Interviewer: A histidine on a helix sits in the middle of this site, on a leucine-rich repeat domain-containing protein from Enterococcus. Our binder is a nanobody, and both chains are numbered sequentially.

Target: MNTELENILTSEIDPLVSTFITRVVEPENQTAIQIKDRNLERCLKEHFGLSENEPITDKHMESLIVLDVSNQEIADLSGMEHAKNIENFRFNNNRVSDLSPLGELPNIKIIGADSNQISSLETLKDCPFT

Starting nanobody: QVQLVESGGGLVQAGGSLRLSCAVSGRTLGINLVGWFRQAPGKEREFVAGIHWISGRPYVADSAKGRFTISRDNAKNSVYLQMDSLKPEDTALYYCAAILNSGLYPRDSAENYDYWGQGTQVTVSS

Designer: That histidine is target H47, between the acidic E46 and aromatic F48. Every structure and effect here is predicted, with no binding measurements behind it. Mutations are always the nanobody's, the residues they touch are the target's, and the reference is the best design so far.

Interviewer: Take H52F and S55D in CDR2, with G103S in CDR3. H52 hydrogen-bonds to H47's backbone and lies against F48 and G49, S55 bonds to those two backbones, and G103 grazes H47. Would this mutant be preferred?

Designer: Yes, it is predicted to bind far better, and becomes the reference. F52 keeps the packing, D55 has no lasting contact, and S103 meets H47 and bonds to D68's backbone. Nanobody N32 also gains hydrogen bonds to H47. A snugger fit around the histidine may explain it, though no mutation is isolated.

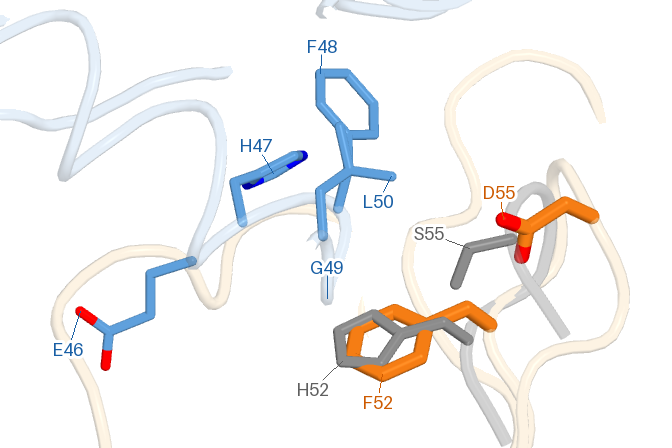
H52F and S55D near target H47, F48 and G49, with old side chains gray, new ones orange and target residues blue. These views use one predicted model apiece and draw its polar contacts as dashes; the discussion ignores those that don't recur across predictions.

Interviewer: In CDR3, S102 now skims H47, while L104 rests on D68, V69 and Q72. What's the binding outcome of S102L with L104T?

Designer: A large predicted reduction. L102 makes a backbone bond to H47, but T104 only brushes C43 and E46, and neighbouring CDR3 contacts disappear. Threonine may be too short and polar to replace leucine.

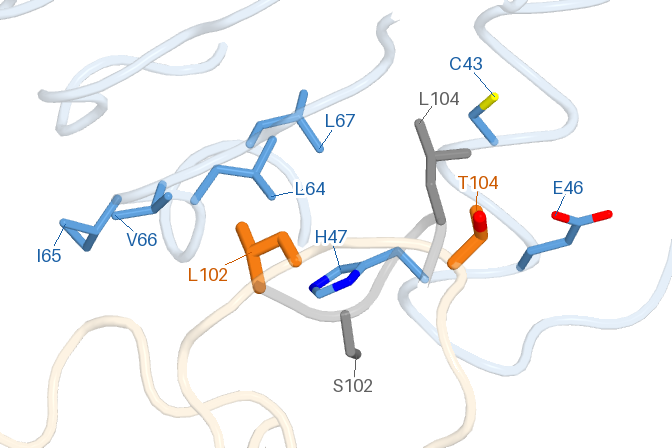
L104T and S102L near target C43, E46 and H47.

Interviewer: Would you expect N32L, I99E and R107I to destabilise the complex? N32, in CDR1, bonds to H47. In CDR3, I99 has no regular partner and R107 bonds to E46's backbone.

Designer: Yes, probably severely. No reliable binding arrangement emerges, so contacts can't explain it. Losing a positive charge and adding a negative one may suit this acidic surface poorly.

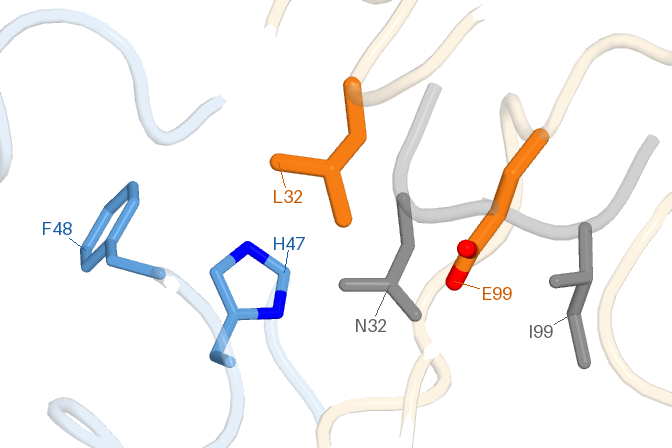
N32L and I99E with target H47 and F48.

Interviewer: R57, in CDR2, bonds to G49's backbone and forms a salt bridge with target E54. Would R57Y with S102A, beside H47, beat the reference?

Designer: No, the reference is predicted to bind far better, and the mutant's placement is uncertain. Tyrosine cannot form that salt bridge, which may contribute.

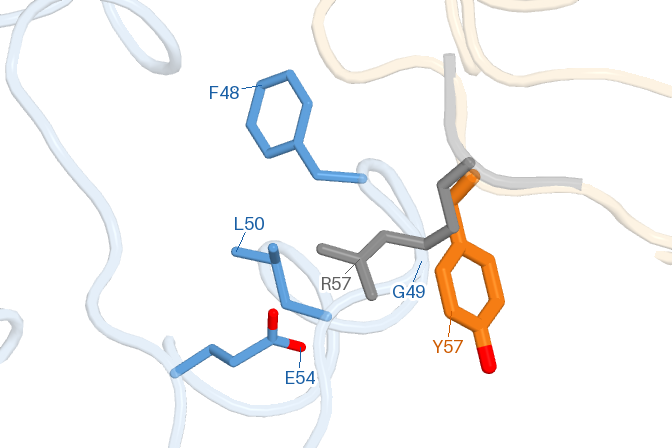
R57Y laid onto the reference pose, near target G49 and E54.

Interviewer: What comes of L29T, L104I and Y105R? L29, in CDR1, leans on I65, L104 covers D68, V69 and Q72, and Y105 bonds to D68.

Designer: Predicted binding drops sharply, with no dependable pose. Isoleucine, like threonine, branches close to the backbone, which position 104 may dislike.

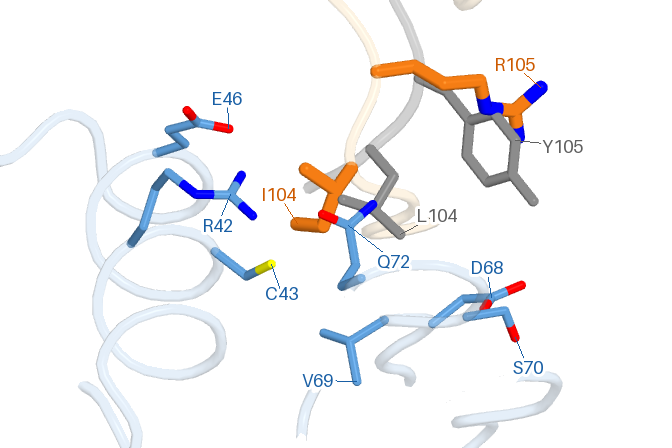
L104I and Y105R near target D68, V69 and Q72.

Interviewer: Would N32S, N101I and L104F weaken the complex? N32 bonds to H47, N101 in CDR3 touches L67 and bonds to D68's backbone, and L104 lies by Q72.

Designer: Yes, likely by a lot, and the model can't place the mutant confidently. Isoleucine has no side-chain hydrogen bond to offer, and phenylalanine may be too bulky.

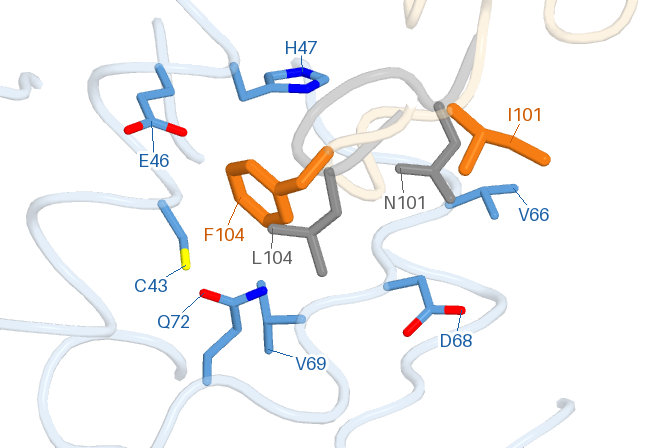
L104F and N101I near target H47, D68 and Q72.

Interviewer: Would S102L, S103G and Y105L be preferred? Both serines touch H47, and S103 and Y105 bond to D68.

Designer: No, neither design is predicted to bind better, so the reference stays. L102 grazes H47, G103 makes a backbone bond to it, and L105 has no stable contact. Nanobody L104 shifts toward E46. The tyrosine's bond seems dispensable, and leucine is tolerated at 102 here, which casts suspicion on L104T earlier.

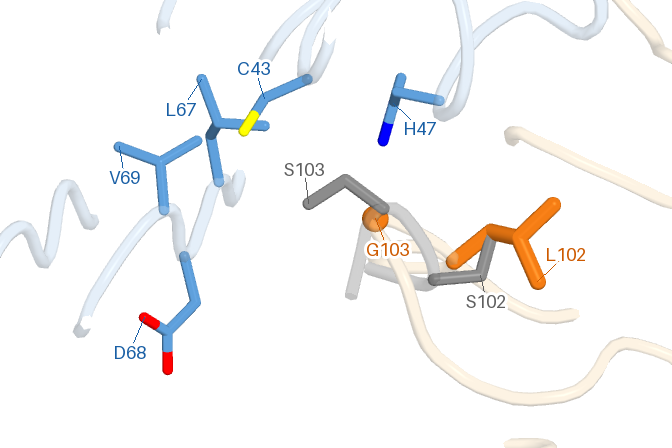
S103G and S102L near target H47 and D68.

Interviewer: F52 sits against F48 and G49, L100 in CDR3 brushes H47 and V66, and Y105 bonds to D68. How does binding respond to F52V, L100I and Y105F?

Designer: With a large predicted reduction and no trustworthy pose. Since Y105's bond looks optional, I suspect valine covers too little of the patch under F52.

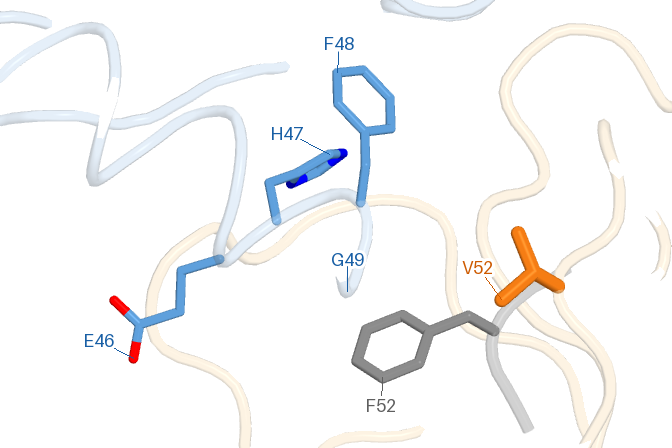
F52V near target H47, F48 and G49.

Interviewer: Would G30S, F52N and R107P destabilise things? G30, in CDR1, skims S63 and I65, F52 covers F48 and G49, and R107 reaches E46.

Designer: Yes, the complex is likely much less stable, and its geometry is unresolved. Asparagine gives up the ring and proline constrains the loop, so either could matter.

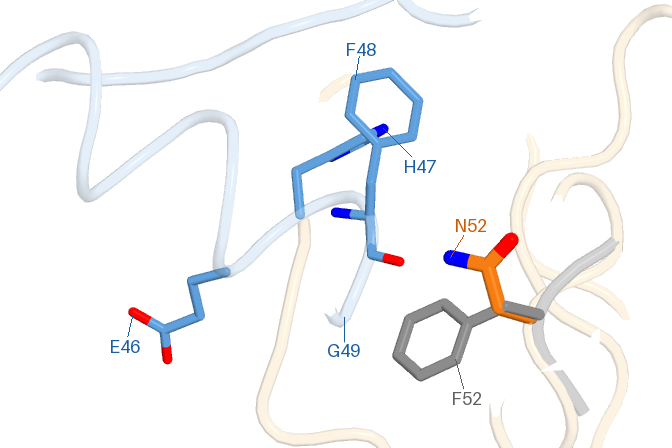
F52N laid onto the reference pose, near target F48 and G49.

Interviewer: Is F52E with R57K and R107K favored over the reference? The old residues meet F48 and G49, target E54, and E46 respectively.

Designer: No, predicted binding is far worse, without a credible pose. Both lysines preserve charge, so glutamate replacing a nonpolar ring is my main suspect.

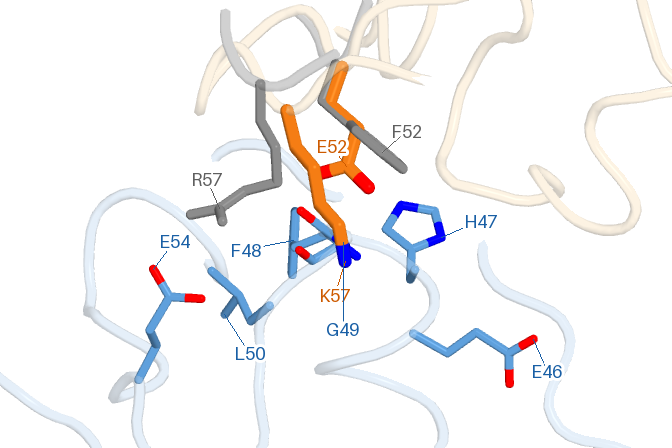
F52E and R57K laid onto the reference pose, near target F48, G49 and E54.

Interviewer: What's the outcome of N32D with N101R? These asparagines bond to H47 and D68's backbone respectively.

Designer: A steep predicted loss, with no settled arrangement. Charged side chains may fit badly so near the middle of the interface.

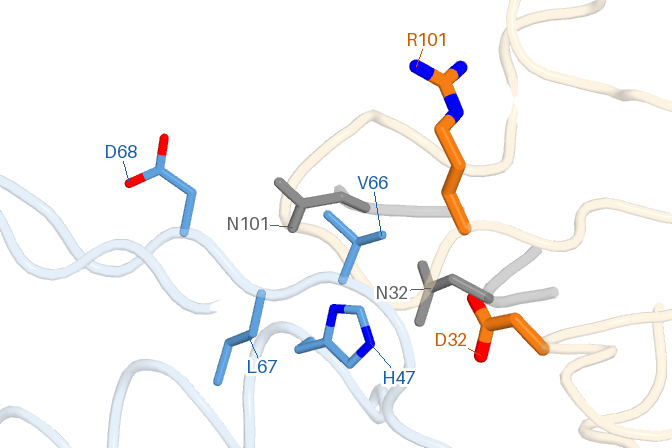
N101R and N32D near target H47, L67 and D68.

Interviewer: Would you expect I54L and L104M to destabilise the complex? I54, in CDR2, rests on H60, and L104 on D68, V69 and Q72.

Designer: No, it is likely stabilised, and this becomes the reference. L54 reaches S63 as well as H60, M104 keeps only Q72, and nanobody N101 gains a bond to H47. Flexible, unbranched methionine may let CDR3 settle better, but I54L could share the credit.

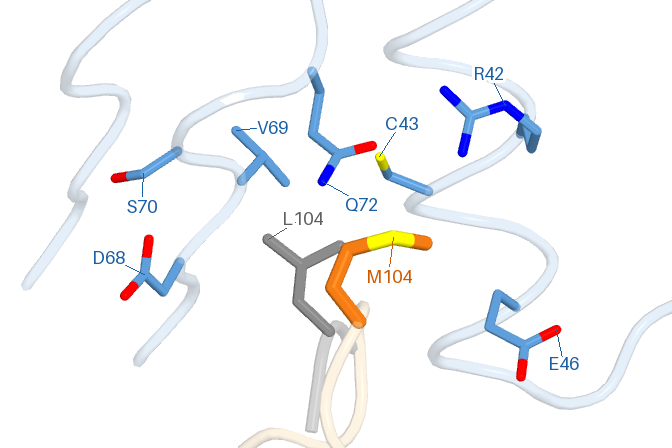
L104M near target D68, V69 and Q72.

Interviewer: N32 still bonds to H47, R57 to G49 and target E54, and Y105 to D68. Would N32G, R57K and Y105I be preferred?

Designer: Yes, the mutant is predicted to bind better and takes over as the reference. G32 only grazes H47, K57 keeps the salt bridge, and I105 has no persistent partner. Nanobody F52 now reaches H47, and D55 bonds to H60. Glycine perhaps makes room that leucine, serine and aspartate don't. R57K's presence here also suggests it wasn't the problem earlier.

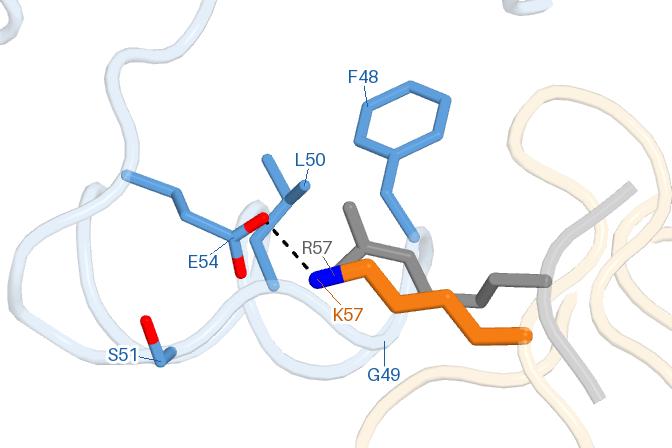
R57K near target G49 and E54.

Interviewer: What happens with F52Y, S102T and S103K? F52 covers H47, F48 and G49, S102 now makes several bonds to H47, and S103 touches H47 and bonds to C43's backbone.

Designer: Predicted binding falls heavily, and no pose is convincing. All three side chains grow, so crowding around H47 is plausible.

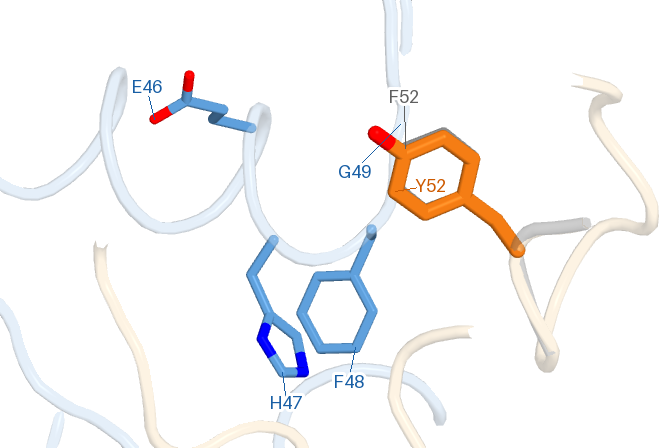
F52Y laid onto the reference pose, near target H47, F48 and G49.

Interviewer: Would D55I, S103Y and M104G destabilise the complex? D55 bonds to H60, S103 meets C43 and H47, and M104 lies across C43, E46 and Q72.

Designer: Yes, likely by a wide margin. I55 contacts G49 and L50, and Y103 spreads from C43 to Q72, but G104 scarcely reaches E46. Nanobody N101 loses V66 and L67. The tyrosine's new contacts apparently can't repay the lost methionine packing and H60 bond.

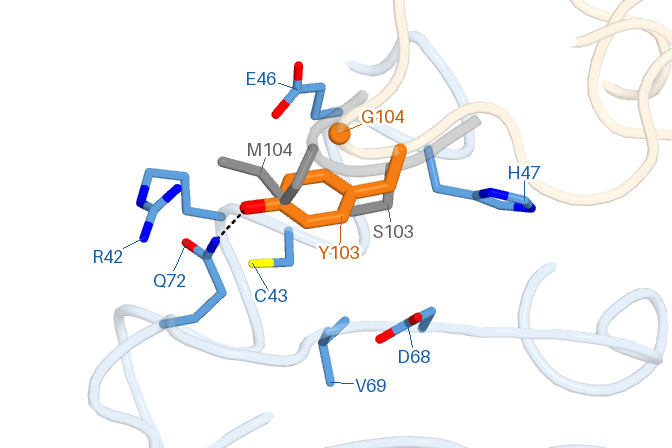
S103Y and M104G near target C43, E46, H47 and Q72.

Interviewer: Which design is best overall?

Designer: The one carrying N32G, H52F, I54L, S55D, R57K, G103S, L104M and Y105I. It is predicted to bind far better than the start, with a confidently modelled interface.

Final nanobody: QVQLVESGGGLVQAGGSLRLSCAVSGRTLGIGLVGWFRQAPGKEREFVAGIFWLDGKPYVADSAKGRFTISRDNAKNSVYLQMDSLKPEDTALYYCAAILNSSMIPRDSAENYDYWGQGTQVTVSS

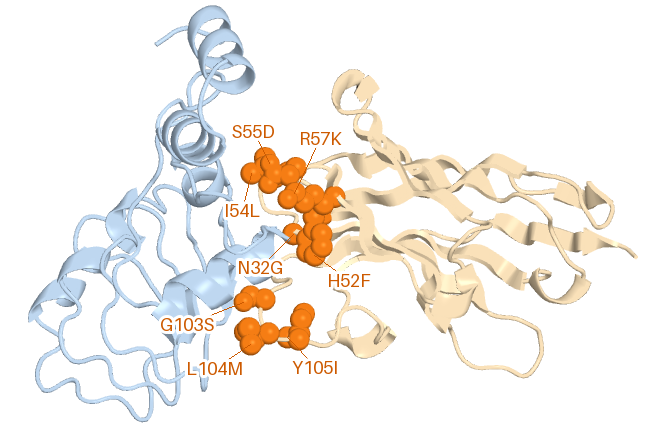
The whole final complex, target pale blue and nanobody pale orange, with side chains that differ from the start as orange spheres.

Interviewer: So what does this target want from a binder?

Designer: The predictions favor enclosing target H47 with phenylalanine at nanobody position 52 and small residues at 102 and 103, with glycine at 32 nearby. Leucine at 102 is tolerated in one setting. They favor methionine at 104 across C43, E46 and Q72, asparagine at 101 against V66, L67 and D68, and L54 and D55 by H60. Around the rim, nanobody R27, K57 and R107 pair with target E87, E54 and E46.

They disfavor mutants that replace F52 or R107, put charge at 32 or 101, enlarge 103, or give 104 a tiny, aromatic or beta-branched residue. Mutations always come in groups here, so each single-position preference remains an inference.